Mutational analysis of a nanobody designed against a Cellvibrio RidA family protein

The target was a RidA family protein from Cellvibrio: MHKLLLMACLLTATGSFASDSNSIKRHELGSWERDIGYSGITEVNNQLYVSGVACSGKTMEEAVKSCYTNIQDILKKFNLTSEQIIKETIYTTDIDALIKVIPTRKSFFKPGQYPAATWVQVSRLYDPEHLLEVELIVQRN

The starting nanobody, numbered sequentially along its chain, was: DVQLQASGGGSVQAGGSLRLSCVASQNISNFMSVGWYRQVPGSQRERVALIDYNGIYYAGSVEGRFTISRDNAKNSIYLQMNNLKPEDSAVYYCRALGAGIYWGQGTQVTVSS

A model of the two together, with the target as the first chain:
Amino acid sequence: MHKLLLMACLLTATGSFASDSNSIKRHELGSWERDIGYSGITEVNNQLYVSGVACSGKTMEEAVKSCYTNIQDILKKFNLTSEQIIKETIYTTDIDALIKVIPTRKSFFKPGQYPAATWVQVSRLYDPEHLLEVELIVQRN
Amino acid sequence: DVQLQASGGGSVQAGGSLRLSCVASQNISNFMSVGWYRQVPGSQRERVALIDYNGIYYAGSVEGRFTISRDNAKNSIYLQMNNLKPEDSAVYYCRALGAGIYWGQGTQVTVSS
Repeated sequence: MHKLLLMACLLTATGSFASDSNSIKRHELGSWERDIGYSGITEVNNQLYVSGVACSGKTMEEAVKSCYTNIQDILKKFNLTSEQIIKETIYTTDIDALIKVIPTRKSFFKPGQYPAATWVQVSRLYDPEHLLEVELIVQRN
Repeated sequence: DVQLQASGGGSVQAGGSLRLSCVASQNISNFMSVGWYRQVPGSQRERVALIDYNGIYYAGSVEGRFTISRDNAKNSIYLQMNNLKPEDSAVYYCRALGAGIYWGQGTQVTVSS
């Protein structure tokens, strides 16, 4: 009878499995997300799907610097680095300006450790004051 | 149904200071961005200052002289305007971005030489 009590303690550890109801974790980056109806980040199977980070600046170069600095800050909060970005999609209203600042964007990554990437021009972003929006998929270990 | 009410405009001599205020009807932490714009009659409305989740932006013509800030507890957005110049004379509008783009009523700033 006393040996069954030790086995019951091992069975209570199974209560930490929440795979069915919590398989998708949702992280809020700002309270406006509830009003609009989206999540800043969704996390499933050790992958983070980061909603578009929208960026402003006087120039495309300033906007890219601001954007990737903020991306680094977001990743740091989740104990992640830019090397763990597996997919980068950039939406911009001026693709020619974005191409001119490739060296600036490239500097936020270690040489040889670049994500899969798509860069496209669109007619408009959600806020017309923004120059680009960066969408990411990030792999946690 | 978001309402923004701007105030604090007035007349001032060149070199003077004014502080604009904008009170929101909702919690301002619920906006992606808040900012100040200005318009001279016959011209397009131009951005003066912006706060978003990435940082703070100023128009080049006001950088170093104007400071945007917010106070979430008071649901208020401020523009401190120092070393005012006649070319700063305009109607100033506050703006918020959330589930839409919302504008406040204008407040007149007049800077005399």

All structures and binding effects described here were computed, and none was measured experimentally.

The first variant carried G98L in CDR3, where the binder's glycine made a backbone hydrogen bond to target Y126. The calculation disfavored it, and the starting design remained the incumbent. No reliable binding pose emerged for the leucine variant. The loop may have had little room for a side chain, or may have needed a backbone conformation most accessible to glycine.

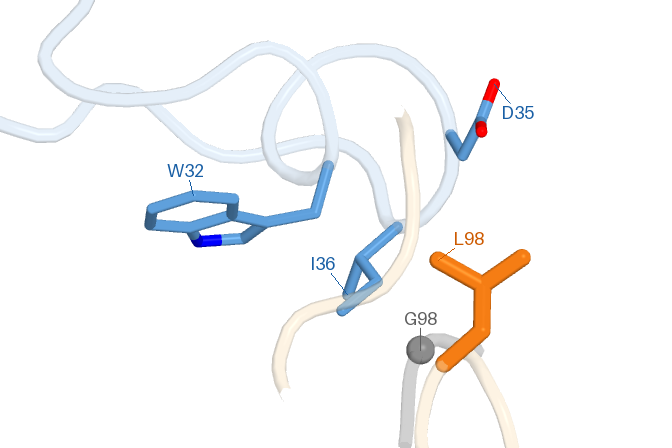
G98L near target W32, D35 and I36, with the old side chain in gray, the new one in orange and target residues in blue. Each close-up shows one of several predicted models, with close polar atoms joined by dashes; only those that persist from model to model count as bonds in the text.

The second variant combined Y57A in CDR2 with G98Y. Binder Y57 had no persistent target contact, while G98 supplied the backbone bond to target Y126. This pair was predicted to destabilize the complex and was dropped. The binder again could not be placed with confidence. That fitted a need for glycine at position 98, although the effects of the two mutations could not be separated.

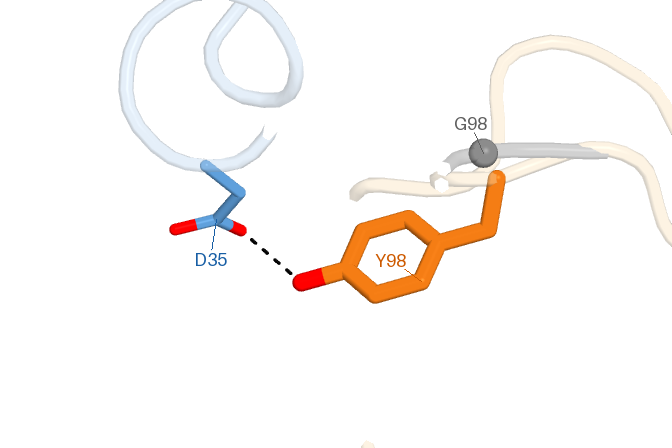
G98Y beside target D35.

Y58W enlarged a CDR2 tyrosine that only grazed target K58. Predicted binding was essentially unchanged, so the tyrosine stayed. Tryptophan made the same marginal contact, suggesting that this position lay too far toward the edge of the interface for a larger ring to matter.

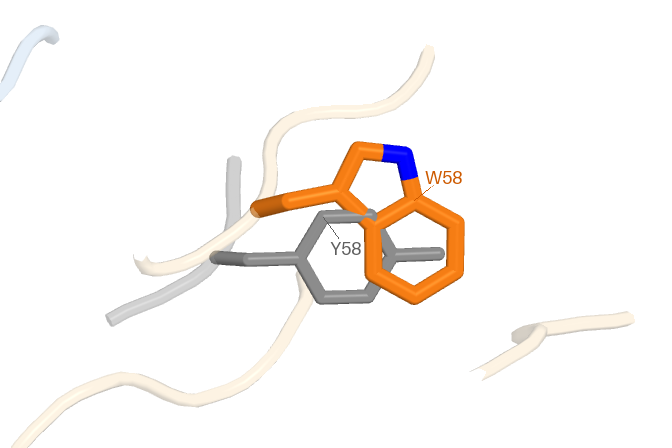
Y58W, with no target residue close enough to be drawn.

L97A shortened a CDR3 leucine that rested against target Y126 and D127. The calculation showed no clear preference, and the incumbent was retained. Alanine kept only a faint contact with target D127, but binder A99 now met target D35. This new contact may have offset the lost packing.

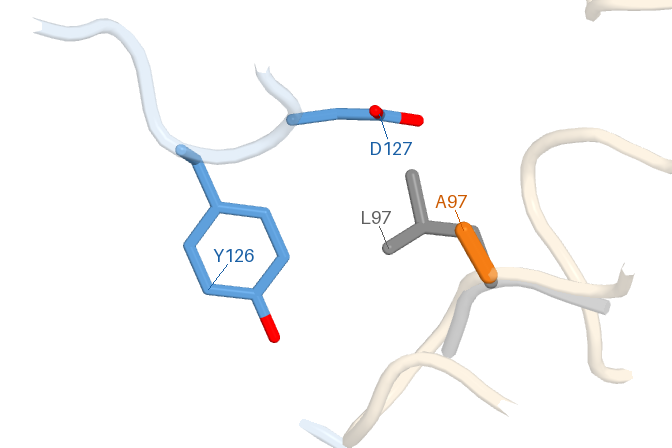
L97A with target Y126 and D127.

L97M and I101M were then introduced together, replacing that same leucine and a CDR3 isoleucine that lay against target P128. The double mutation was predicted to stabilize the complex, and the variant became the incumbent. Each methionine kept the partners of its predecessor, while hydrogen bonds appeared from binder S33 to target D127 and from binder D52 to target H130. The flexible, unbranched side chains may have let the surfaces settle together more closely, but neither mutation could be credited alone.

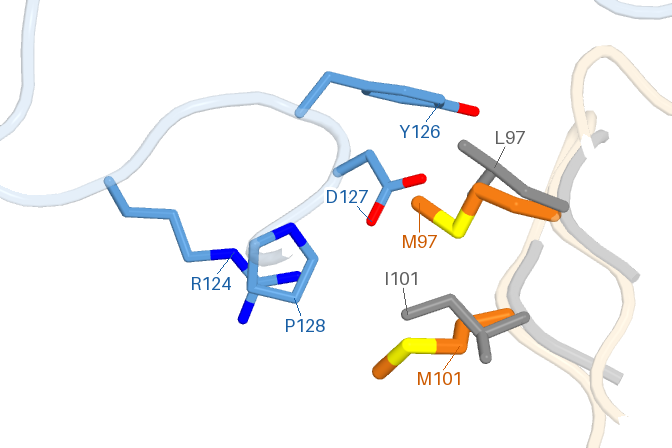
L97M and I101M with target R124, Y126, D127 and P128.

N54I replaced a CDR2 asparagine that hydrogen-bonded to the backbone of target A54 and both bonded to and packed against target N70. The variant was expected to bind about as well as the incumbent and was not adopted. Isoleucine gave up the hydrogen bonds and lay against target C55, S66 and N70, apparently an even exchange of polar interactions for packing.

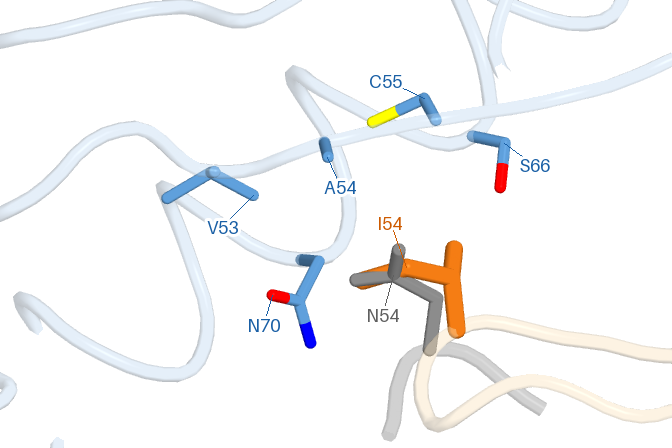
N54I among target A54, C55, S66 and N70.

Y57L altered a CDR2 tyrosine that, in the current incumbent, formed a hydrogen bond with target S66. Leucine was favored by the calculation and was carried forward. It lay against G57 and K58 in a target loop. A glycine backbone and the hydrocarbon stem of a lysine can both accommodate an aliphatic group, and this fit was probably worth more than the tyrosine's hydrogen bond.

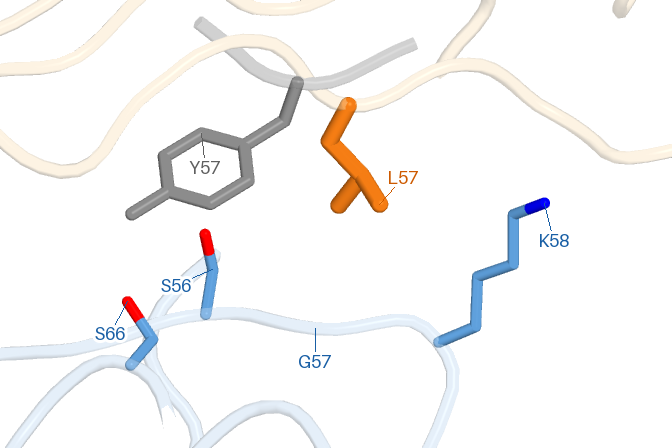
Y57L with target S56, G57, K58 and S66.

G100Y placed an aromatic ring on a CDR3 glycine that made glancing contact with target Y126. The result was expected to be a weaker binder and was set aside. The tyrosine found no lasting partner, although binder M32 gained packing with target I36 and the backbone of binder A99 bonded to target Y126. These gains did not explain the outcome; restricting the loop's conformation may have carried a cost.

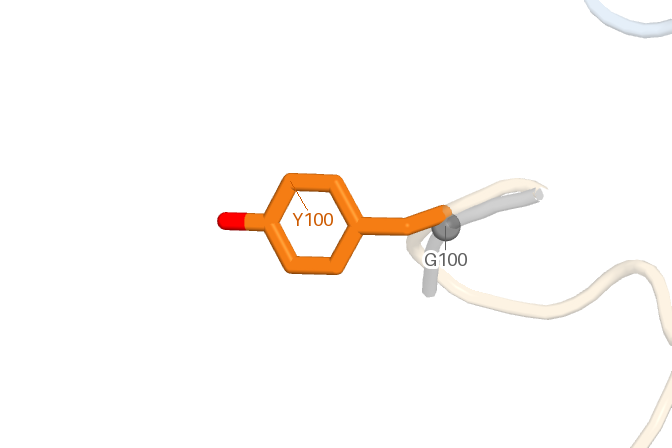
G100Y, with no target residue near enough to be shown.

Y53W changed a CDR2 tyrosine that leaned on target W32 and hydrogen-bonded to the backbone of target A54. The predicted stability of the complex hardly moved, and tyrosine was kept. Tryptophan contacted target L29, W32, V53 and I74, and binder N54 gained packing with target N70. The broader hydrophobic contact seemingly did no more than compensate for the missing hydrogen bond.

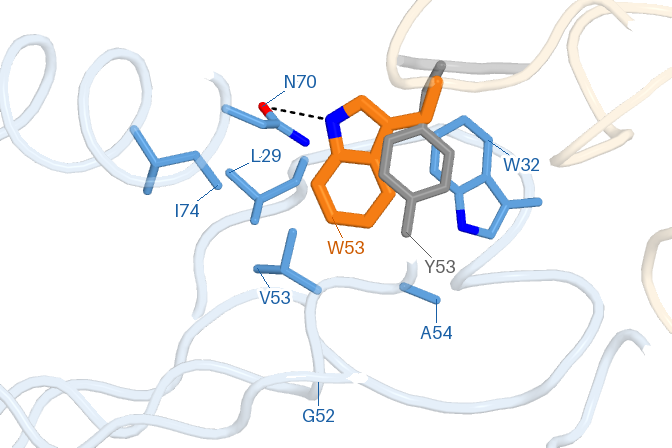
Y53W among target residues including L29, W32, V53, A54 and I74.

G98D put a carboxylate at the CDR3 glycine whose backbone bonded to target Y126. The calculation strongly disfavored this mutation, and it was discarded. As with leucine and tyrosine at this position, no dependable pose was obtained. Loss of glycine was the likely shared problem, and repulsion from nearby target D35 may have added to the penalty for aspartate.

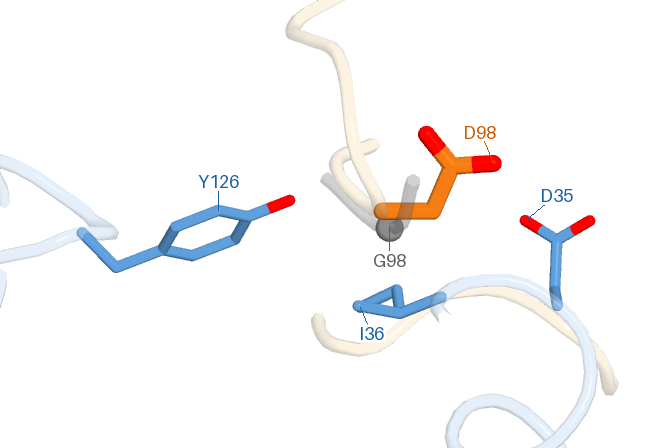
G98D near target D35, I36 and Y126.

M32Y replaced a CDR1 methionine that sat against target W32 and Y126. This variant was expected to be a stronger binder and took over as the incumbent. Tyrosine preserved those contacts, extended its packing to target I36, D127 and H130, and hydrogen-bonded to D127. Elsewhere, binder N54 gained packing with target N70, while the hydrogen bonds from binder N30 to target S31 and from binder S33 to target D127 disappeared. Tyrosine plausibly suited the site because it offered a ring to the largely aromatic patch and a hydroxyl to the adjoining carboxylate.

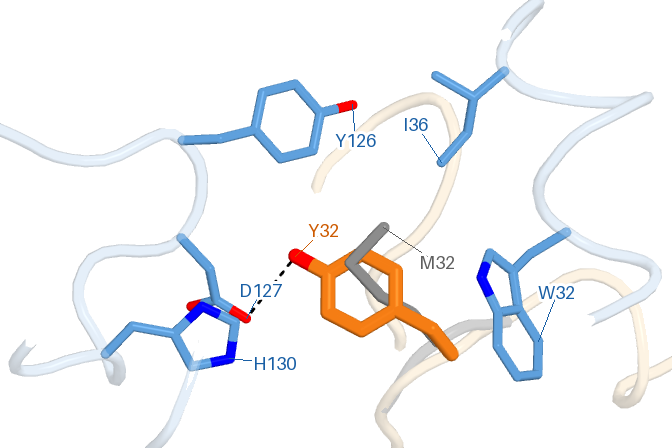
M32Y with target W32, I36, Y126, D127 and H130.

Y53F removed the hydroxyl from binder Y53, which at this stage contacted target W32 and A54 and bonded to the A54 backbone. The mutation was predicted to be roughly neutral and was not retained. Phenylalanine lost the hydrogen bond and packed against target W32, A54 and H130, while binder D52 came close to the similarly charged target D127. Together with Y53W, this suggested that the hydroxyl was dispensable when an aromatic ring still met target W32.

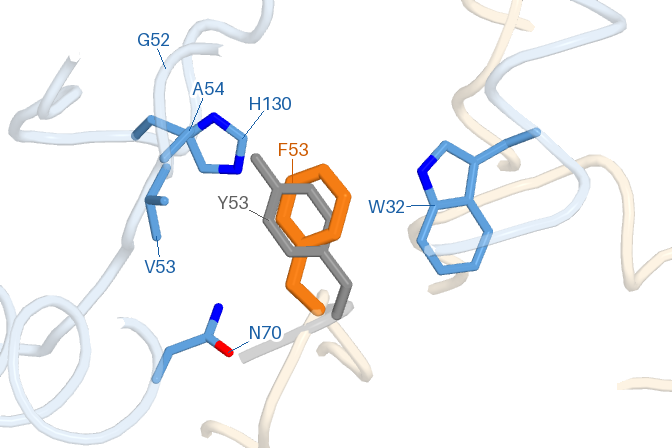
Y53F among target residues including W32, A54 and H130.

L57I exchanged the binder leucine lying on target G57 and K58 for its isomer. The calculation rated the two about equally, leaving leucine in place. Isoleucine shifted its contact to target S56, and binder A99 picked up packing with target D35. The target loop appeared to accept either shape of medium-sized aliphatic side chain.

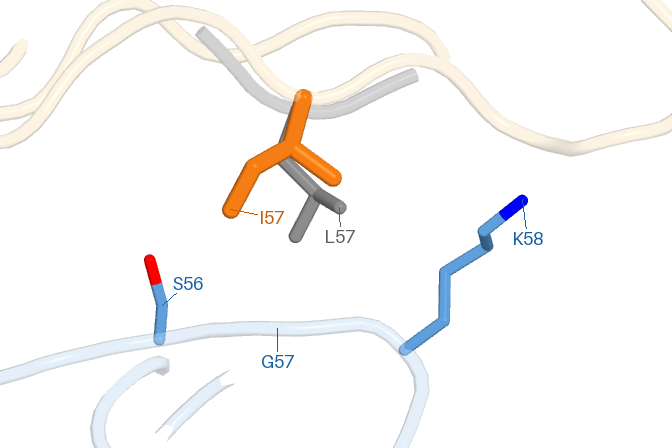
L57I beside target S56, G57 and K58.

The next variant paired S29F in CDR1 with D52R in CDR2. Binder S29 made a backbone hydrogen bond to target S31, and binder D52 hydrogen-bonded to target S56 and H130. The combination was predicted to destabilize the complex severely and was rejected. It yielded no trustworthy pose. A long, cationic arginine would be unlikely to reproduce the hydrogen bonds of a short aspartate, but the bulky phenylalanine could also have been responsible.

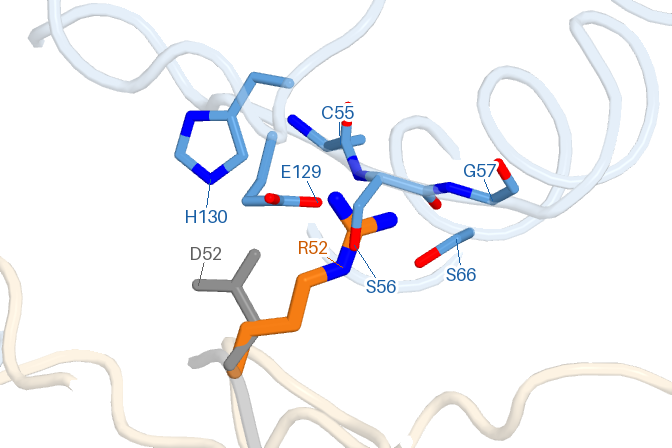
D52R laid onto the earlier design's pose, with target residues including S56, E129 and H130.

R95I substituted the CDR3 arginine that formed a salt bridge with target D127. A much weaker binder was expected, so arginine stayed. The position of this variant on the target was uncertain. Isoleucine has neither the reach nor the charge to pair with the aspartate, and the loss probably left an acidic part of the target without an important countercharge.

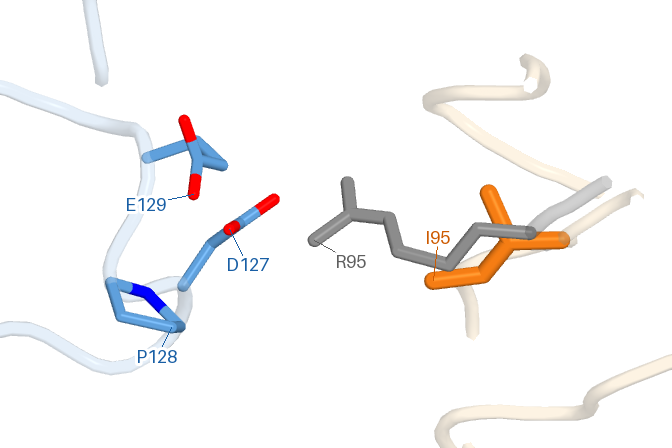
R95I with target D127, P128 and E129.

N54Q lengthened the binder asparagine that now bonded to the backbone of target A54 and lay against target C55 and N70. Glutamine was disfavored by the calculation and was not kept. It preserved those interactions and added a hydrogen bond to target S66, and binder A99 met target D35. However, binder D52 lost its bond to target H130, and binder Y53 lost its packing with target A54. Since isoleucine had been tolerated here, the longer reach of glutamine may have displaced its CDR2 neighbors.

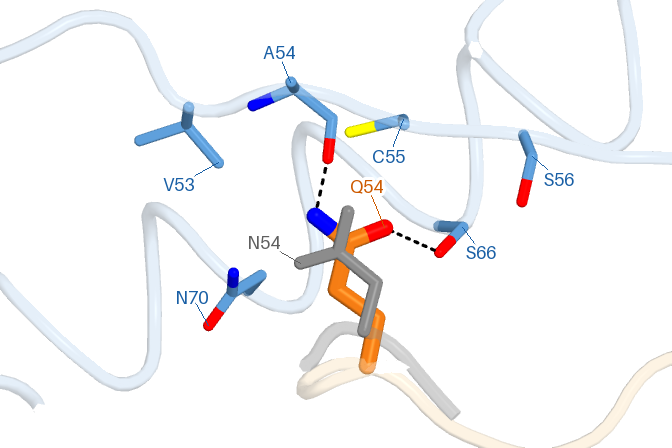
N54Q among target residues including A54, C55, S66 and N70.

G55K added a long, cationic side chain at a CDR2 glycine that had no consistent target contact. The mutation was predicted to stabilize the complex and was adopted. Lysine merely brushed target S66. The backbone of binder A99 gained a hydrogen bond to target Y126, but binder D52 came near the like charge of target D127, and binder Y53 and N54 lost packing with target A54 and N70, respectively. These mixed changes offered no clear explanation for the gain.

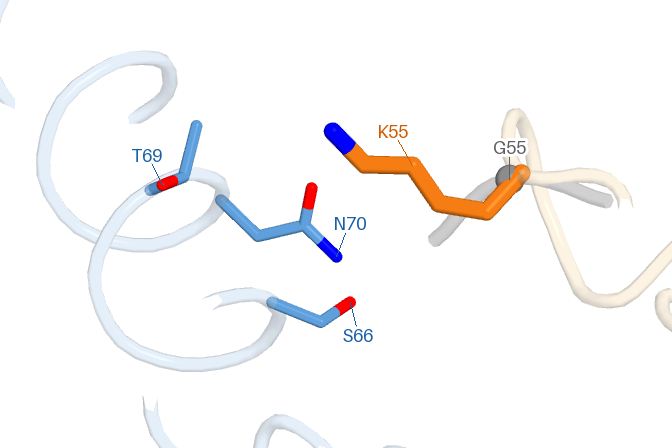
G55K near target S66, T69 and N70.

The best design overall carried M32Y, G55K, Y57L, L97M and I101M: DVQLQASGGGSVQAGGSLRLSCVASQNISNFYSVGWYRQVPGSQRERVALIDYNKILYAGSVEGRFTISRDNAKNSIYLQMNNLKPEDSAVYYCRAMGAGMYWGQGTQVTVSS

The calculation strongly favored it over the starting nanobody, and its interface was modelled with confidence.

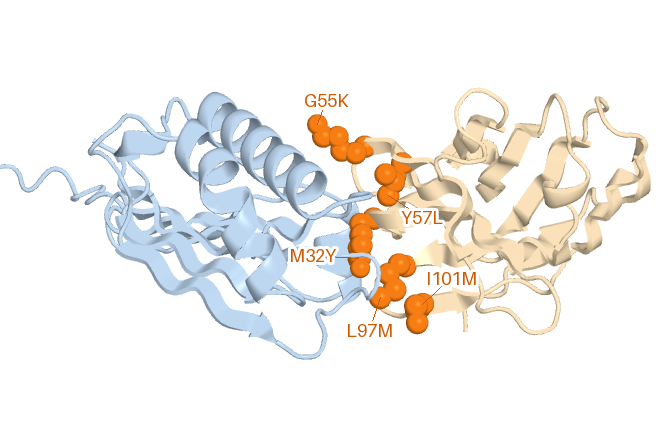
The whole final complex, with the target in pale blue, the binder in pale orange and side chains that differ from the start as orange spheres.

Taken together, the predictions favored a binder that covered the patch formed by target W32, I36 and Y126 while supplying polar partners to the loop from D127 to H130. Tyrosine at binder position 32 served both purposes. The case was also clear for arginine at binder position 95, paired with target D127, and for glycine at 98, whose backbone bonded to target Y126. Methionines at binder positions 97 and 101 were favored as a pair, and binder D52 provided a short hydrogen-bonding partner for target S56 and H130. In the final model, binder framework residues Y37, R47 and L50 also engaged target E129, and binder E63 paired with target K58, although none of these was mutated.

Within CDR2, the predictions favored a medium-sized aliphatic residue at 57 and, for unclear reasons, lysine at 55. They accepted any of the aromatic rings tried at 53, and asparagine or isoleucine at 54. The binder changes they argued against were replacing G98, especially with aspartate, losing the R95 salt bridge, placing tyrosine at 100, extending residue 54 to glutamine, and combining S29F with D52R.